The target is an RH1 domain-containing protein from Sedentaria, possibly a single domain of it.

Target sequence: MASETDTLSPVDVYDIAATIGKEFEKIIDNYGPEAVTELMPKIITVLEHLEILSNNNQKENAEISELRFSIERLQADKKAKHEERMKYEKVCSSN

Starting minibinder sequence: SAEEEDLERRIKRTKEQIKGNYERIGFYAFKAELFKRLIKKVKDPKIREKNLKAWQEAVKRYQKIIEKLLEEIEELKEKLEELKEELEEV

Backbone model:
């Protein structure tokens, strides 16, 4: 059995929160606000934890992106030095 | 140039930080609204006596966080303008 989990971004958390808010409105309208007095603070706490975790994940992805950029620059520098050496060796051997 | 590329990267990052803070403001405003609805609509005296202070404290805390985020946005906007000026000088 295969399980796939998408990475949650802070925007995903905000979208989930909006959807939950609409459901709270329906419950309040149909059954009264007392129906959610115990549940709402607990759900908000879960949403806060999700937001924190999504921000941590976003920070990690940004760090990975910065490292990839640095690796690409170092690889380009290495290639440029290699090509410069090849040009020098070509000039010396063609004489 | 490398200096121009670095400044452009920092400008982009600063713009993203501003956008992120606006999104966080929306999140805290949304949470505050949920508690405001409880304060407005819950009428049972026993439930109000038990919870009203906590709901009011949550709203106040979220509003203070929103104020802090707005101050951070203003600081980031100032930083953004400084970076744009530096880029023009390159």

Nothing here is measured experimentally: all structures and effects on binding are computational predictions.

The starting sequence serves as the working design, and the first mutation is L38F. L38, on the binder's first helix, rests against target M40. The mutation is predicted to severely compromise affinity. The new ring reaches target P33, V36 and T37 as well as M40, but binder L34 loses target I44. The extra bulk probably shifts the helix, so touching more of the target need not mean fitting it better. L38 stays.

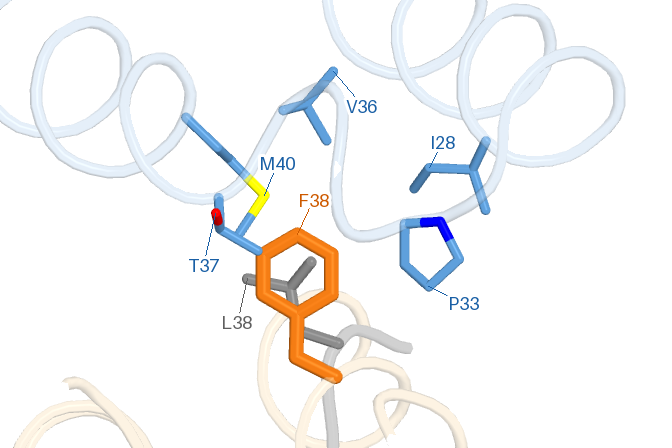
L38F near target P33, V36, T37 and M40, with the old side chain in gray, the new one in orange and target residues in blue. The close-ups each come from a single predicted structure, whose polar contacts are dashed; some don't hold up in repeat predictions, and the text doesn't count them.

Binder E23, also on the first helix, lies against target Y14. When E23Q is introduced into the working design, predicted binding is essentially unchanged. Glutamine keeps the Y14 contact, which suggests that it does not depend on the negative charge. The mutation is not carried forward.

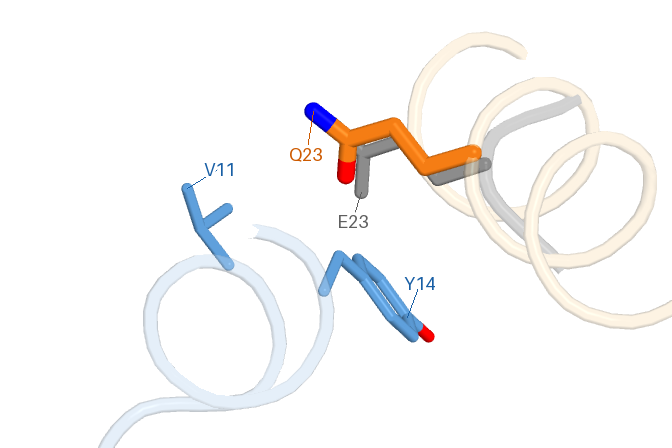
E23Q with target V11 and Y14.

W55E changes a tryptophan on the binder's second helix that leans on target T37. The variant is predicted to bind far worse. The model cannot place this binder on the target reliably, so there are no new contacts to read. A small, charged side chain plausibly cannot replace the broad indole ring, either against T37 or in supporting the binder's own fold. W55 is retained.

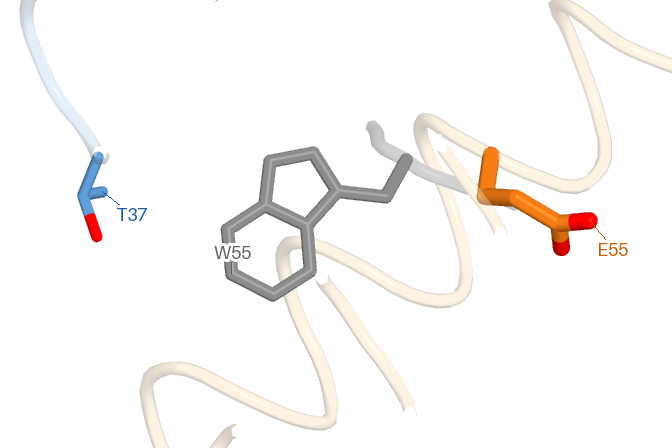
W55E with target T37.

Binder F35, on the first helix, sits against target P41 and I44. After F35W, the binder is expected to hold the target much more loosely than the working design does. Tryptophan still meets both residues, but binder K31 loses target I44 and binder L34 loses target M40. The wider ring seems to pry its neighbors off this hydrophobic patch, and it is dropped.

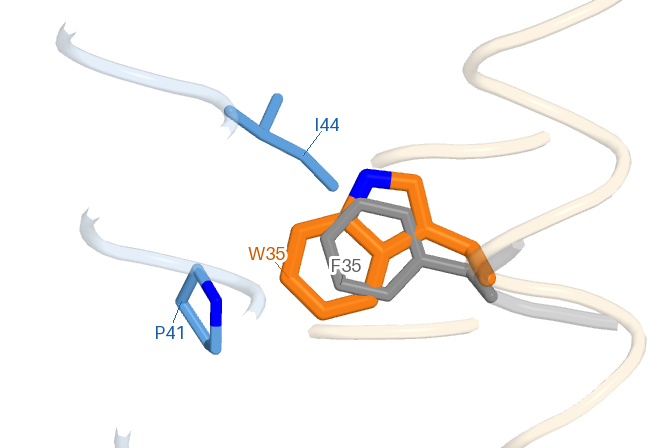
F35W with target P41 and I44.

F27L alters a first-helix ring that spans target Y14, A17, L47 and E51. Predicted binding against the working design: far worse. No dependable bound arrangement emerges. Leucine is hydrophobic too, but probably lacks the reach and flat face needed to bridge these separate parts of the target. F27 stays.

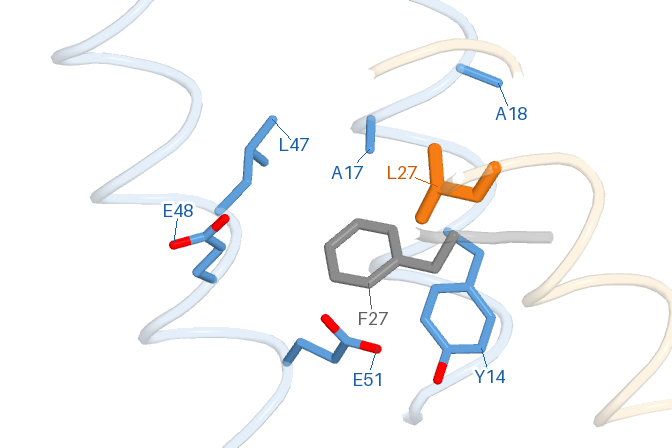
F27L with target Y14, A17, L47 and E51.

Binder K43, in the loop between the helices, only grazes target E34. The K43L mutation compromises predicted affinity. Leucine grazes E34 in the same way, so the contacts do not explain the loss, though a positive charge near that glutamate may help at a distance. The lysine is kept.

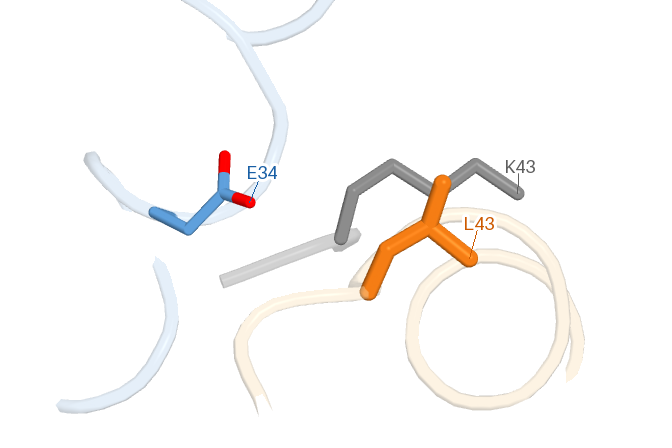
K43L with target E34.

F35Y returns to the binder ring that sits against target P41 and I44. When it is introduced into the working design, predicted binding improves. Tyrosine keeps both contacts, and binder V42 now reaches target T37. No hydrogen bond from the hydroxyl to the target appears, so the cause is uncertain. The site may have room for a small extension at the ring's tip, though not for the width of tryptophan. F35Y becomes part of the working design.

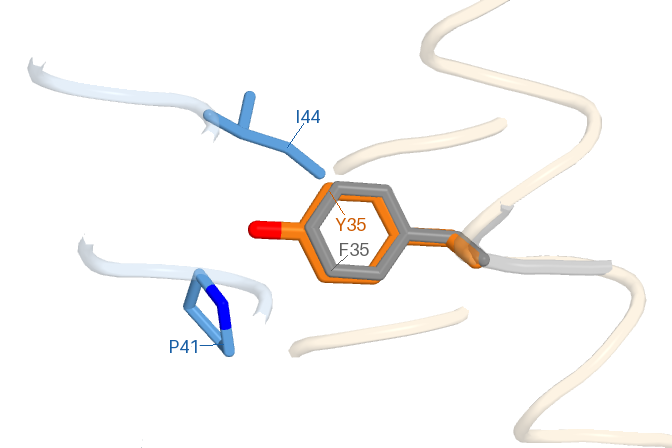
F35Y with target P41 and I44.

L38F is tried again, now alongside Y35, replacing the binder leucine that contacts target M40. The variant is predicted to bind worse. The ring meets target V36, T37 and M40, while binder V42 trades target T37 for E34. Losses in both backgrounds suggest that phenylalanine is too bulky here, and L38 remains.

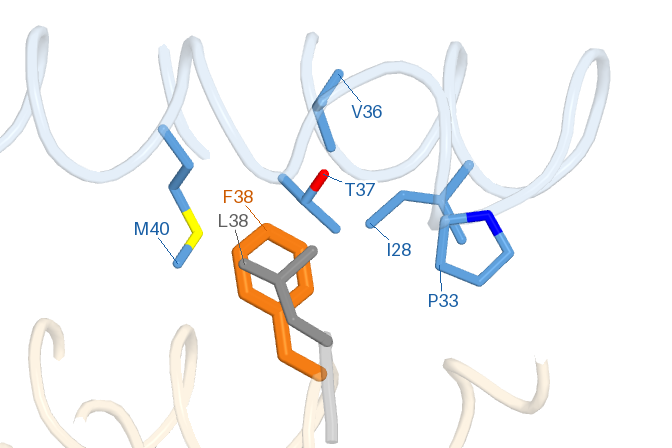
L38F in the Y35 background, with target V36, T37 and M40.

Binder V42, in the loop, touches target P33 and T37. After V42M, the binder is expected to hold on about as tightly as the working design. Methionine touches target P33 and E34. Binder F30 gains target A18 and binder L34 gains target G21 and F24, while binder I47 loses target T37. These shifts appear to cancel, and valine stays.

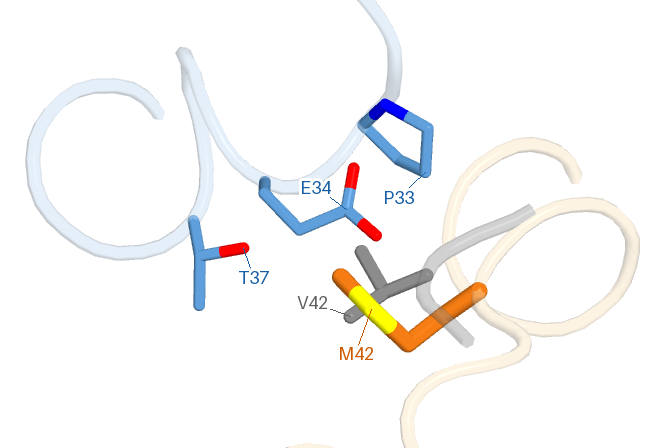
V42M with target P33, E34 and T37.

K31L replaces a first-helix lysine that lies along target I44 and E48 and forms a salt bridge with the latter. Predicted binding against the working design: better. Leucine gives up the salt bridge but touches both residues. Binder F27 gains target V13, and binder R24 meets target N55 and nears K59, while binder F30 loses target G21. A branched hydrophobic side chain beside I44 is probably worth more than the ion pair, since burying a charge costs its favorable interactions with water. The working design now carries K31L/F35Y.

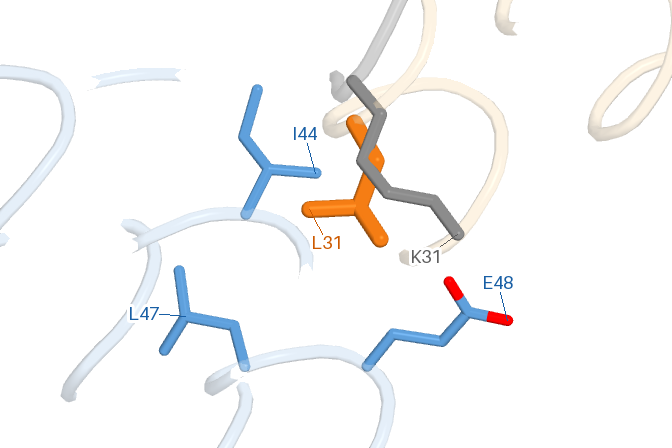
K31L with target I44, L47 and E48.

R24Y changes a first-helix arginine that forms a salt bridge with target E51, touches N55 and sits close to the like charge of K59. The mutation is predicted to cut affinity sharply. Tyrosine contacts E51 and hydrogen-bonds to N55, but the salt bridge is gone. That pairing likely matters more than any repulsion from K59, and a rigid ring may also fit this polar surface poorly. R24 is retained.

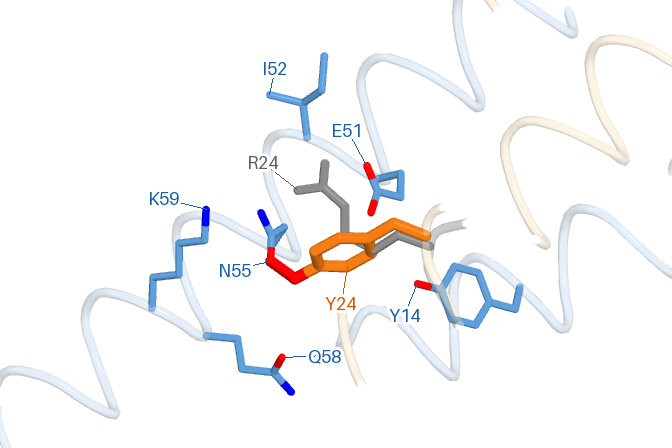
R24Y with target E51, N55 and K59.

Binder R37, on the first helix, lies against target E25 and forms a salt bridge with it. With R37F in the working design, predicted binding is essentially unchanged. The ring leaves E25 for target I28, so a hydrophobic contact apparently makes up for the lost ion pair. The mutation is not adopted.

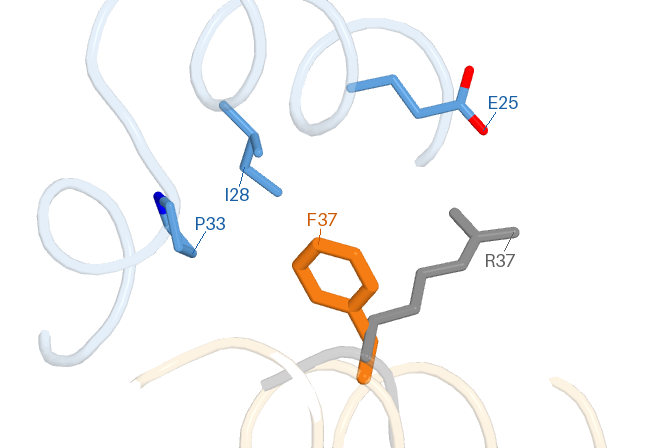
R37F with target E25 and I28.

A2E sits at the start of the binder's first helix, where alanine only just reaches target R73. The variant is predicted to bind about as well as the working design. Glutamate forms a salt bridge with R73, but a pair at an exposed helix end probably gains little over contact with water. A2 stays.

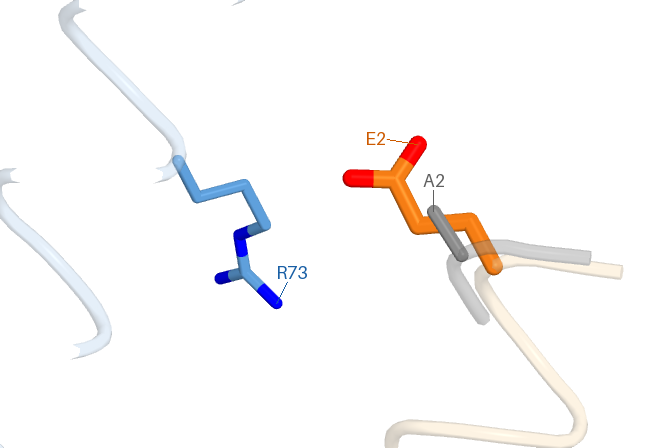
A2E with target R73.

V42M is revisited with L31 in place, again replacing the loop valine that touches target P33 and T37. The modelled hold on the target is about as tight as before. Methionine again favors target P33 and E34. Binder F30 and L34 pick up contacts around target A18 and G21, while binder F27 loses target V13 and binder Y28 loses target E48. The binder seems to settle differently for no net gain, so V42 remains.

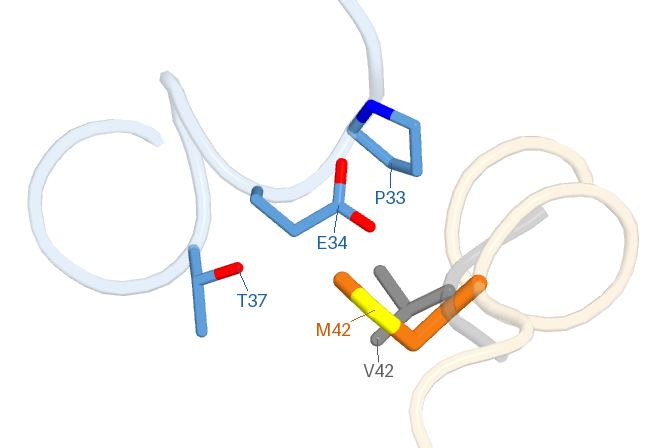
V42M in the L31 background, with target P33, E34 and T37.

A2Y puts a ring in place of the binder alanine at the fringe of target R73. Predicted binding against the working design: equivalent. Tyrosine lies against target R73 and A76, and binder E5 gains target F69. As with glutamate, added contact at this end of the binder seems to count for little. It is not carried forward.

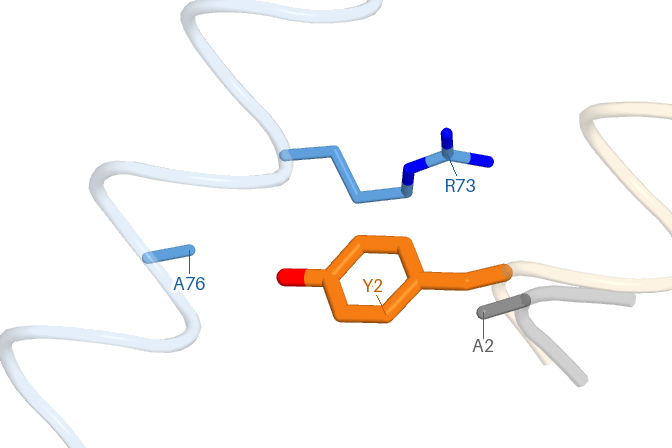
A2Y with target R73 and A76.

E23Q is retested in the K31L/F35Y background, where binder E23 still lies against target Y14. The mutation spares predicted affinity. Glutamine holds the same contact, again suggesting that the charge is dispensable. The working design keeps E23.

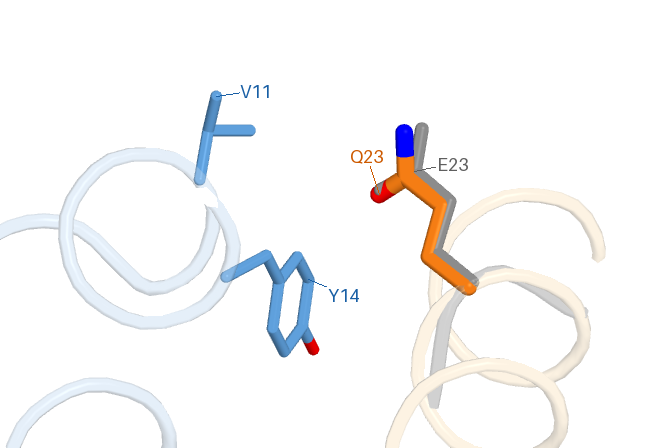
E23Q in the K31L/F35Y background, with target V11 and Y14.

Binder F30, on the first helix, rests on target A17. When F30Y is introduced, predicted binding stays essentially the same. Tyrosine covers target A18 as well as A17. The small side chains here probably leave room for a hydroxyl without offering it a useful partner. F30 stays.

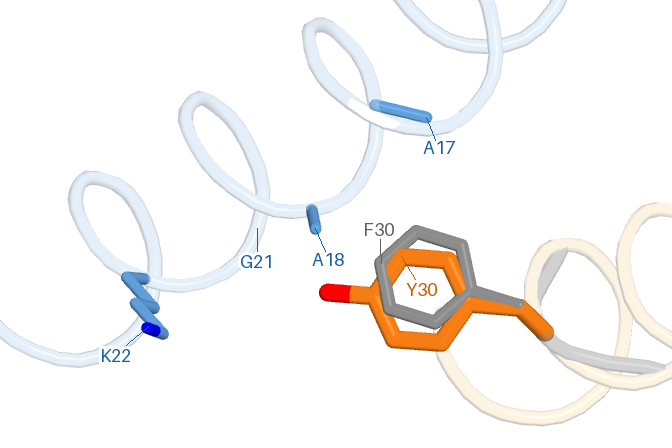
F30Y with target A17, A18, G21 and K22.

V42Q places a polar side chain at the loop position where valine touches target P33 and T37. The variant is predicted to bind worse. Glutamine hydrogen-bonds to T37 but leaves P33. Binder F27, Y28 and L31 all lose target E48, despite gains elsewhere that include a salt bridge from binder R13 to target E66. Since the similarly long methionine is tolerated, polarity is a likelier problem than size. Valine is kept.

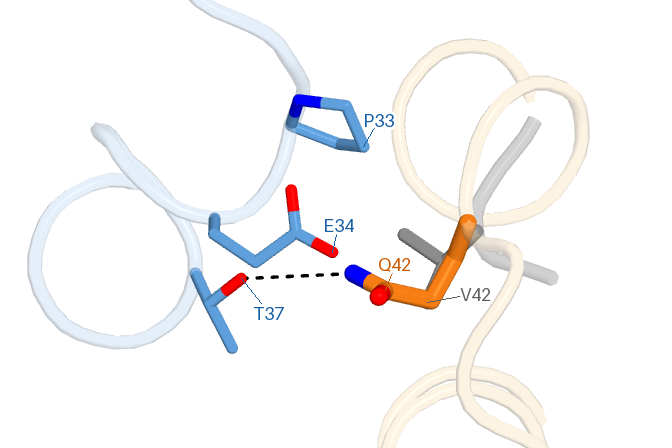
V42Q with target P33, E34 and T37.

Binder Y62, on the second helix, touches target I44 and E48 and hydrogen-bonds to the latter. After Y62F, the binder is expected to hold on about as tightly as the working design. The ring keeps I44 and loses E48, while binder L31 gains target L47. The hydrogen bond appears to contribute little on balance, and the mutation is not adopted.

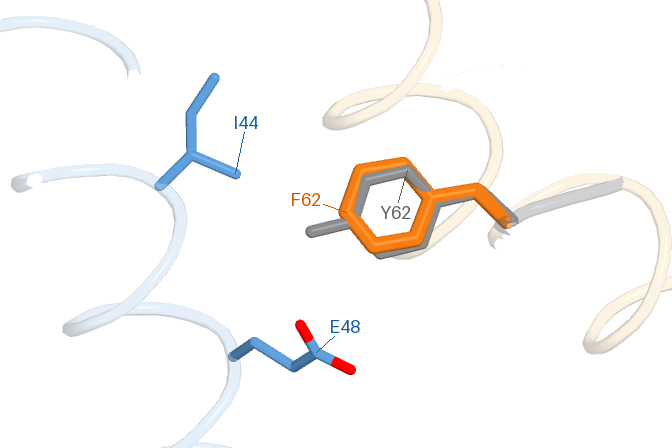
Y62F with target I44 and E48.

The best design overall is K31L/F35Y, which is predicted to bind far better than the starting minibinder and has a confidently modelled interface.

Final sequence: SAEEEDLERRIKRTKEQIKGNYERIGFYAFLAELYKRLIKKVKDPKIREKNLKAWQEAVKRYQKIIEKLLEEIEELKEKLEELKEELEEV

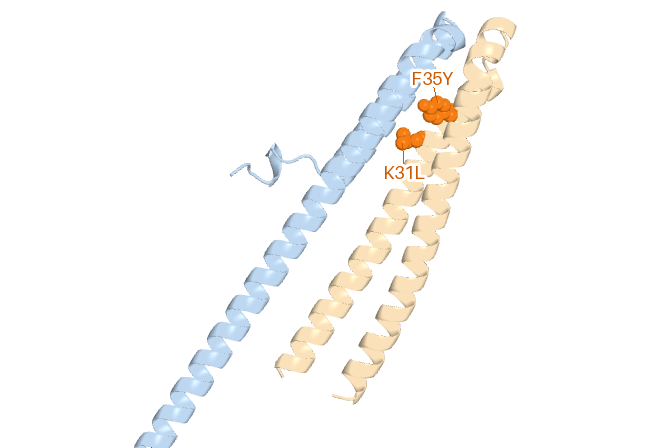
The final complex, with the target in pale blue, the binder in pale orange and the mutated side chains, L31 and Y35, as orange spheres.

On this target, the predictions favor a closely sized hydrophobic face along the binder's first helix. Binder position 27 prefers phenylalanine to leucine for spanning target Y14, A17 and L47. Position 31 does better with leucine than lysine beside target I44. Position 35 favors tyrosine over phenylalanine against target P41 and I44, and position 38 favors leucine against target M40. Around target P33 and T37, the models favor a nonpolar valine or methionine at binder position 42, with tryptophan at 55 supporting the T37 contact.

Charges matter selectively. The predictions favor keeping binder R24, paired with target E51, and binder K43 in the loop, although the role of K43 is unclear. Binder positions 2, 23, 30, 37 and 62 accept the substitutions tried, with no predicted gain.

What the predictions disfavor is oversized rings at binder positions 35 and 38, shrinking the aromatic at 27, putting a charge in place of W55, a polar side chain at 42, and trading R24 or K43 for an uncharged residue. Extra contacts or a new hydrogen bond do not by themselves improve predicted binding, particularly when neighboring residues lose their place on the target.